# Designing a minibinder for a DUF4177 protein

Our target is a DUF4177 domain-containing protein from Chloroflexota.

Target sequence: MARQELELAKDLINEKQYDKARMLLMKVKEDPTAQKWLEKLDELSPVKVEKATTDERSDGDSSAWQYAALEVKRAYGIQYKVNGESKQDWKDQPIYYALNQLGRDGWEMISMESINEFSVYILKRPGAAAVKKIDVWDQ

Starting binder sequence: NERERERELERVARALMRLRRLRRQYRDDPDLVEIIKLVIEFIAREYGIDADLVLDENANYDELMAALRRAAQ

Every structure and every effect on binding here is a computed prediction, with no laboratory measurement behind it.

## 1. L19R

We begin with L19R, in the binder's first helix, and this design is expected to be a weaker binder than the starting sequence. A hydrophobic side chain becomes a charged one, but neither version can be placed reliably on the target, so we have no contacts to explain the drop. The starting sequence remains our reference, the best design so far and the one each swap is made on.

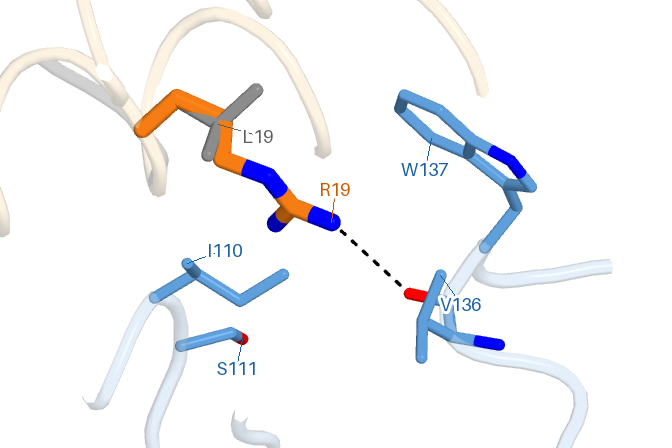
L19R near target I110, S111, V136 and W137, with the old binder overlaid on the new pose, the old side chain gray, the new one orange and target residues blue. In every panel, a dashed line is a polar contact in that particular model; a bond that most other predictions lack is treated as absent in the text.

## 2. I35S

I35S, in the second helix, is expected to give a weaker binder. Serine offers much less nonpolar surface than isoleucine, which may matter, though the binder's position is uncertain both before and after. We keep isoleucine.

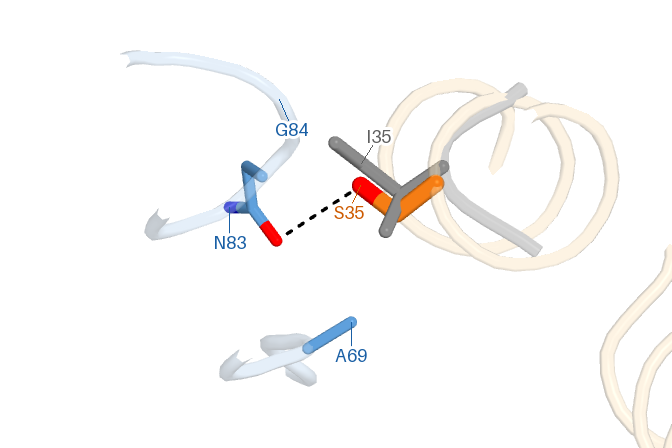
I35S near target A69, N83 and G84, with the old binder overlaid on the new pose.

## 3. V12A

With V12A, in the first helix, we expect a stronger binder. A well-defined pose now appears, with the new alanine resting against target I115. Alanine is small and suits helices, so it may let this helix settle close to the bulky isoleucine. This design becomes the reference.

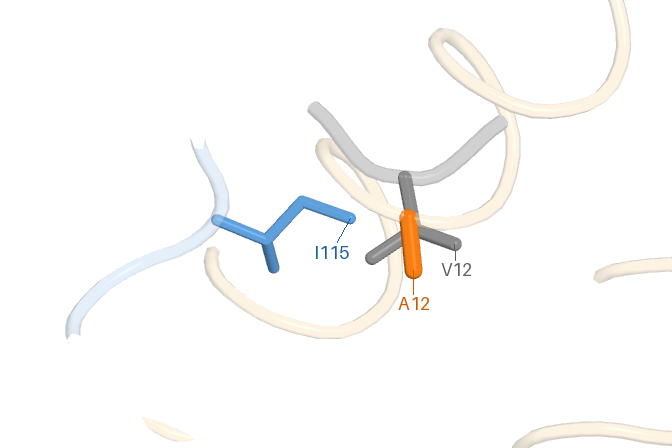
V12A beside target I115.

## 4. D31G

Next comes D31G, early in the second helix, and the design is expected to be a stronger binder. The aspartate lies against target Y67, whereas glycine only grazes it. Farther along, binder R45 gains a salt bridge to target E71, while also approaching the positive target K81. Removing the side chain may let the helix shift into a better fit. We carry G31 forward alongside A12.

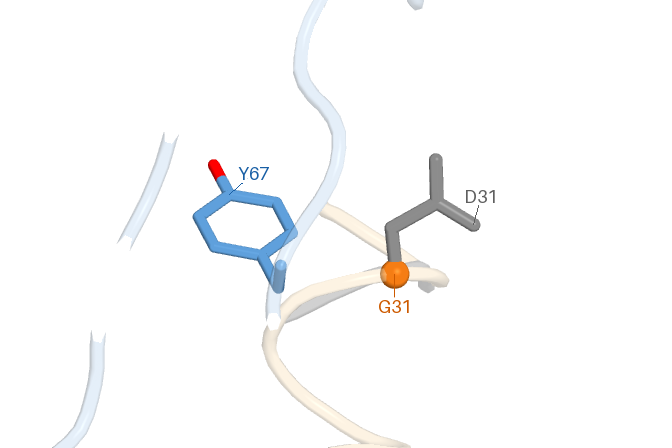
D31G beside target Y67, with the old binder overlaid on the new pose.

## 5. E8L

E8L, in the first helix, is expected to make a much weaker binder. Both side chains meet target N116, but leucine cannot offer that amide a polar partner. Elsewhere, binder A12 loses target I115, and binder R45 leaves target E71 and K81. The disturbance seems to spread well beyond the swap, and E8 stays.

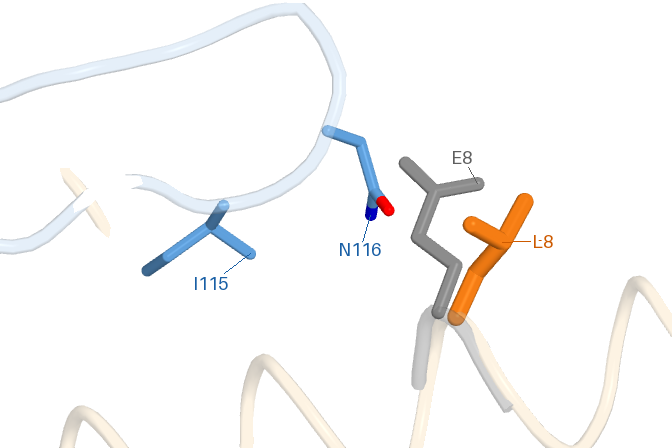
E8L with target I115 and N116.

## 6. D28F

For D28F, in the loop between these helices, the prediction is a far weaker binder. The aspartate has no lasting contact with the target, yet with phenylalanine the pose becomes unreliable. Aspartate often stabilizes turns, so it may be shaping the binder itself. The reference stands.

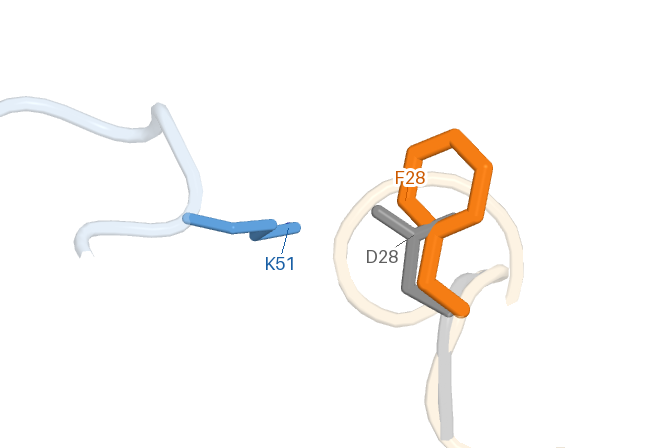
D28F near target K51, with the variant overlaid on the earlier design's pose.

## 7. L32I

The design with L32I, in the second helix, is expected to be a much weaker binder. Either side chain sits against target Y67. However, binder R45 loses its salt bridge to target E71, and binder E8 ends up near target E117, another negative charge. Isoleucine branches right beside the backbone, which might nudge the helix out of place. We retain leucine.

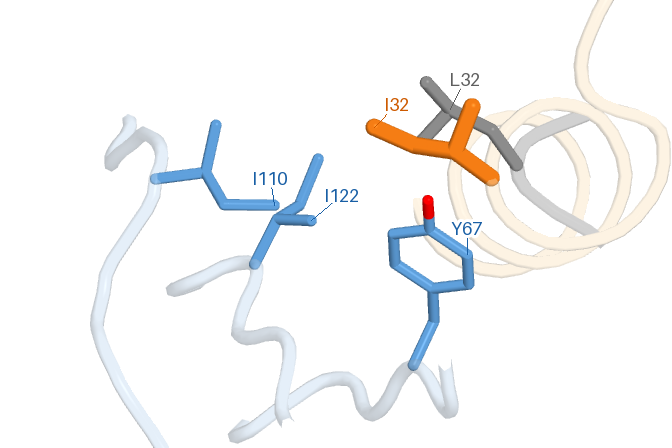
L32I with target Y67, I110 and I122.

## 8. I35F

We expect a far weaker binder from I35F. In the reference, this second-helix isoleucine nestles against target Y67, A68 and A69, all on one strand. With phenylalanine, the binder no longer has a dependable pose. The ring may simply be the wrong shape for that spot, so we leave I35 alone.

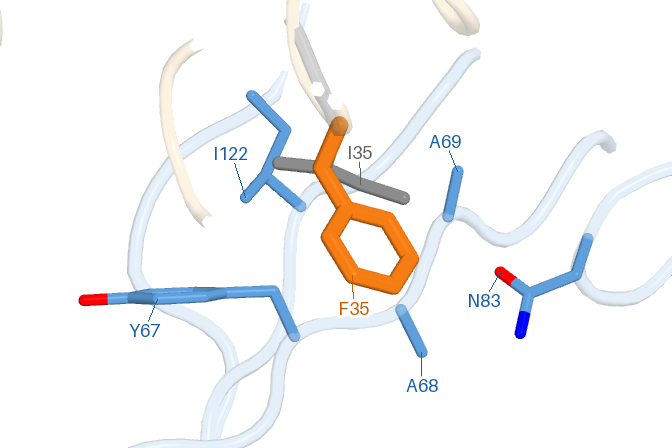
I35F with target Y67, A68, A69, N83 and I122, with the variant overlaid on the earlier design's pose.

## 9. I35L

I35L is expected to be a much weaker binder as well. Leucine matches isoleucine in size and hydrophobicity, yet the fit against target Y67, A68 and A69 gives way to an uncertain pose. Taken with serine and phenylalanine, this suggests that the site depends on isoleucine's particular shape. I35 remains.

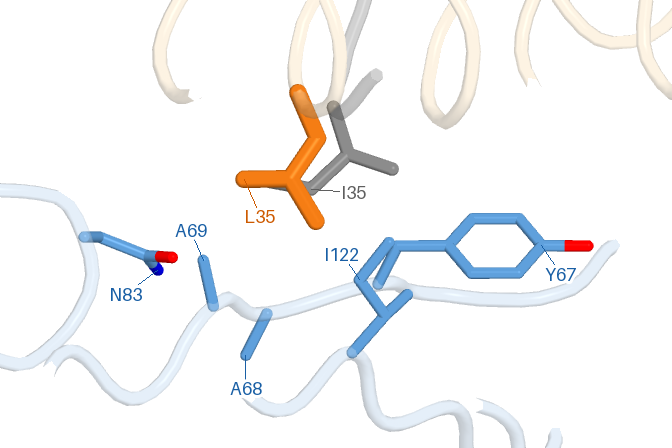
I35L with target Y67, A68, A69, N83 and I122.

## 10. Y47L

Swapping in Y47L, late in the second helix, gives what we expect to be a far weaker binder. Leucine still reaches target I115, and binder L32 picks up target I110. But the first helix suffers: binder E8 loses target N116, binder R11 loses its hydrogen bond to that residue, and binder A12 comes off target I115. The tyrosine ring may help hold both helices in position, and we keep it.

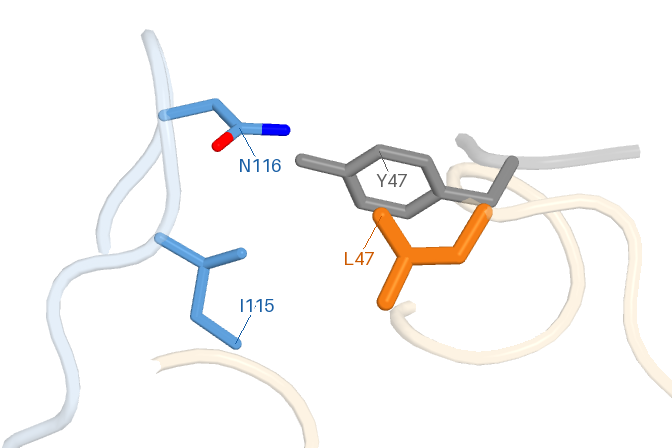
Y47L with target I115 and N116.

## 11. Q25S

Q25S, late in the first helix, is expected to be a weaker binder. Neither residue touches the target consistently, so contacts do not explain this. Serine's lower preference for helices is one possible cause. The reference is unchanged.

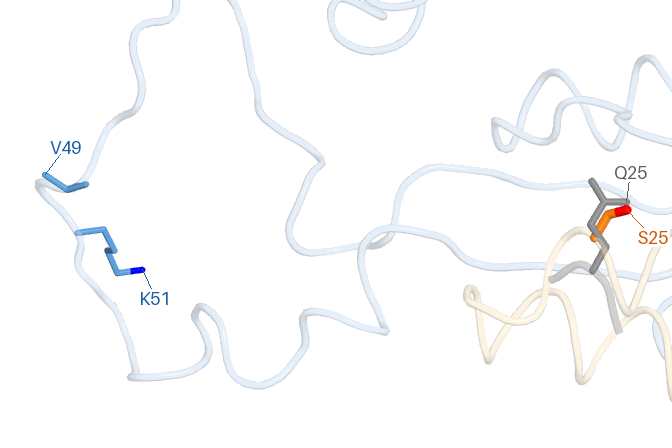
Q25S near target V49 and K51.

## 12. L32W

With L32W, we expect a binder about as strong as the reference. Tryptophan keeps leucine's contact with target Y67 and extends to target I110, with no clear benefit. There appears to be room here, so isoleucine's trouble probably lies in its branching, which in leucine and tryptophan starts farther from the backbone. We continue with leucine.

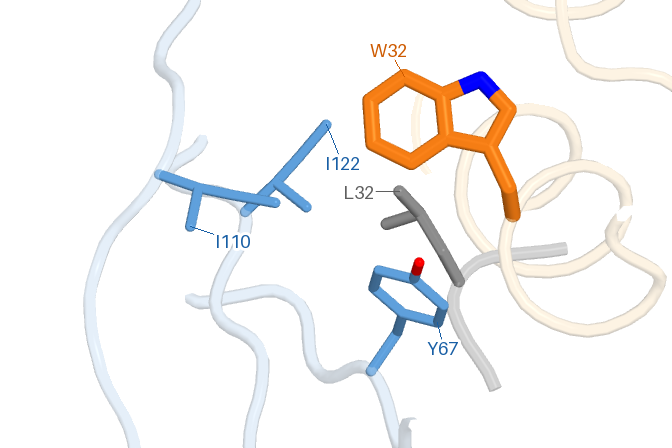
L32W with target Y67, I110 and I122.

## 13. L22M

L22M, in the first helix, is expected to yield a stronger binder. Leucine has no persistent target contact, while methionine just brushes target S111. Its long, flexible chain may fit the edge of the interface better, although so light a touch is only a partial explanation. M22 joins A12 and G31 in the new reference.

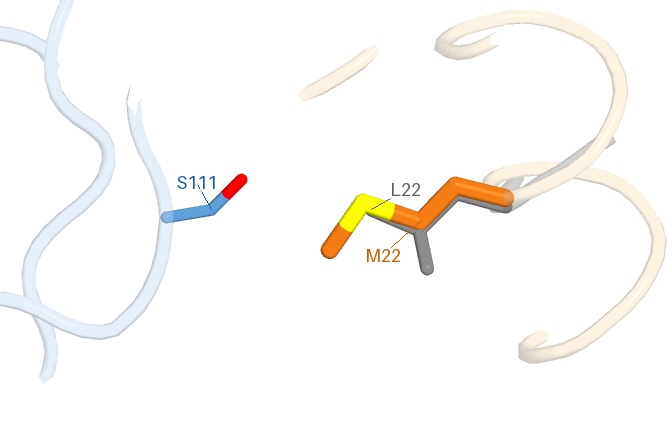
L22M beside target S111.

## 14. Y47M

For Y47M, the expectation is a weaker binder. Position 47 trades target I115 for target F118. Binder I43 also gains target F118, and binder F42 moves from target G84 onto target F118 and V120. Meanwhile, binder A15 loses target I115. As with leucine, replacing the ring costs the first helix some contact with target I115, and the new contacts apparently do not compensate. Tyrosine stays.

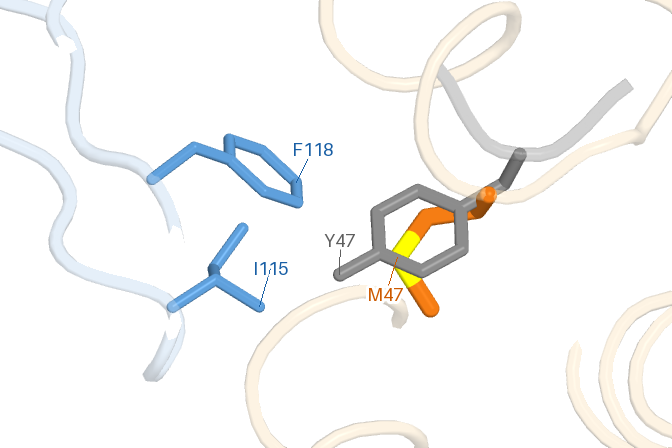
Y47M with target I115 and F118.

## 15. E8L

We return to E8L, now with M22 present, and this design is expected to be a much weaker binder. Position 8 still meets target N116. The only contact lost is between binder R45 and target K81, a pair of like charges, which hardly explains the drop. Both results suggest that this position prefers a polar side chain, so we keep glutamate.

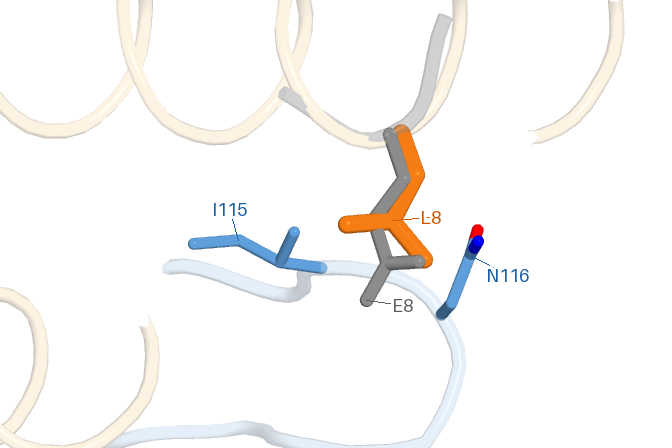
E8L with target I115 and N116.

## 16. R18V

R18V, in the first helix, is expected to leave us with a far weaker binder. Arginine forms a salt bridge with target E113, whereas the short, uncharged valine scarcely reaches it. Losing that charge pairing is the likely cause. R18 is retained.

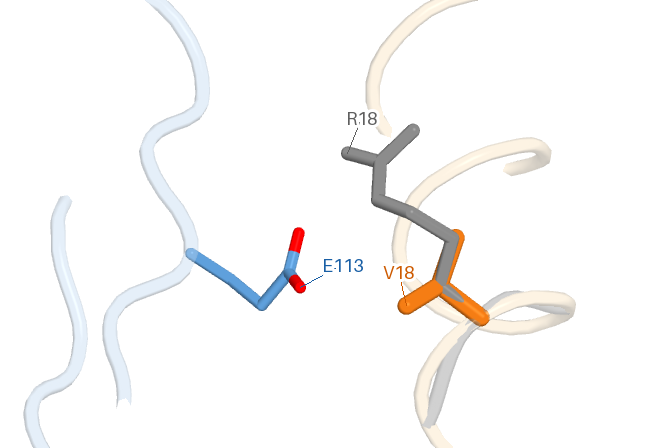
R18V beside target E113, with the old binder overlaid on the new pose.

## 17. L32I

Made on the reference that carries M22, L32I is expected to be a much weaker binder. The contact with target Y67 persists and nothing else is gained or lost, so the contacts give no explanation. Branching beside the helix backbone remains a plausible cause. We stay with leucine.

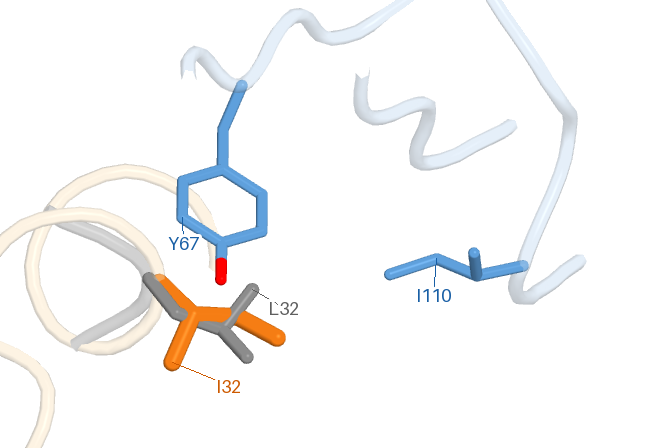
L32I with target Y67 and I110, with the old binder overlaid on the new pose.

## 18. F42H

With F42H, in the second helix, a far weaker binder is expected. Phenylalanine lies across target E71 and G84. Histidine keeps the first contact and adds a hydrogen bond there, but gives up the second. Elsewhere, binder R18 presses closer to target E113, binder I43 gains target F118 as binder E46 loses it, and binder R45 moves away from target K81. The hydrogen bond seems a poor trade for a larger, nonpolar ring, and F42 stays.

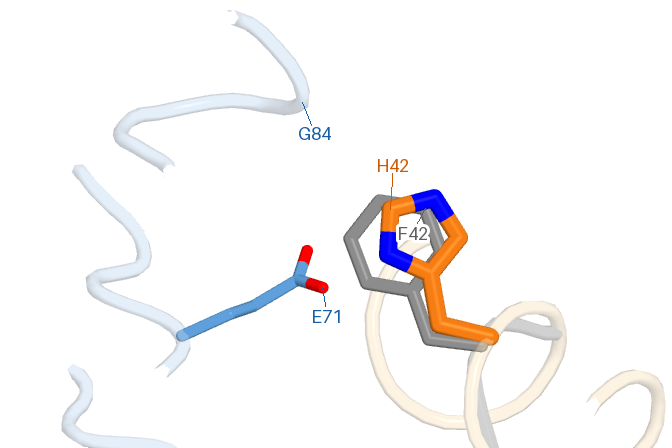
F42H with target E71 and G84, with the old binder overlaid on the new pose.

## What this target wants

The best design overall is design 13, which carries V12A, D31G and L22M. It has a confidently predicted interface and is expected to be a much stronger binder than the starting sequence.

Final binder sequence: NERERERELERAARALMRLRRMRRQYRDDPGLVEIIKLVIEFIAREYGIDADLVLDENANYDELMAALRRAAQ

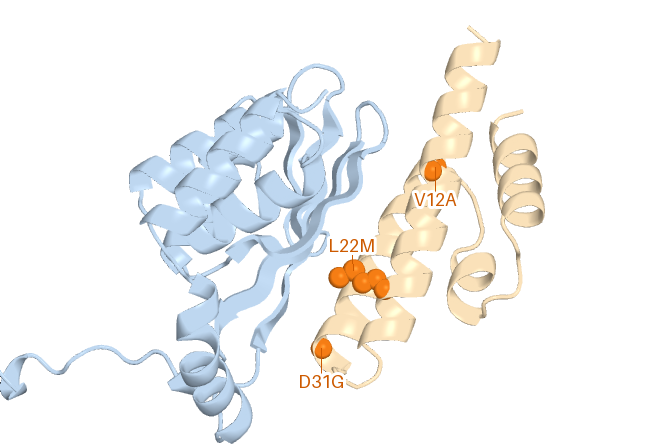
The whole final complex, with the target pale blue, the binder pale orange and the side chains that differ from the start as orange spheres.

The predictions favor two helices laid across the target's strands. On the binder's first helix, they favor a small residue at 12, with A12 and A15 close against target I115. Binder R18 supplies a long, positive side chain for target E113, which binder L19 also touches. Binder E8 and R11 offer polar company to target N116, and a flexible methionine is preferred at 22.

On the second helix, the predictions favor glycine at 31, leucine or tryptophan at 32 against target Y67, and isoleucine at 35 along target Y67, A68 and A69. They favor aromatic rings at 42, over target E71 and G84, and at 47, against target I115. Other modelled contacts are not tested by swaps: binder D29 hydrogen-bonds to target Y67, binder V39 meets target V120 and I122, and binder I43 meets target I115. Salt bridges join binder R45 to target E71 and binder E46 to target K73.

The predictions argue against making binder positions 8, 18 or 28 hydrophobic, putting arginine at 19, serine at 25 or histidine at 42, and removing the ring at 47. They also warn against treating leucine and isoleucine as interchangeable: at both 32 and 35, that exchange is expected to give a much weaker binder.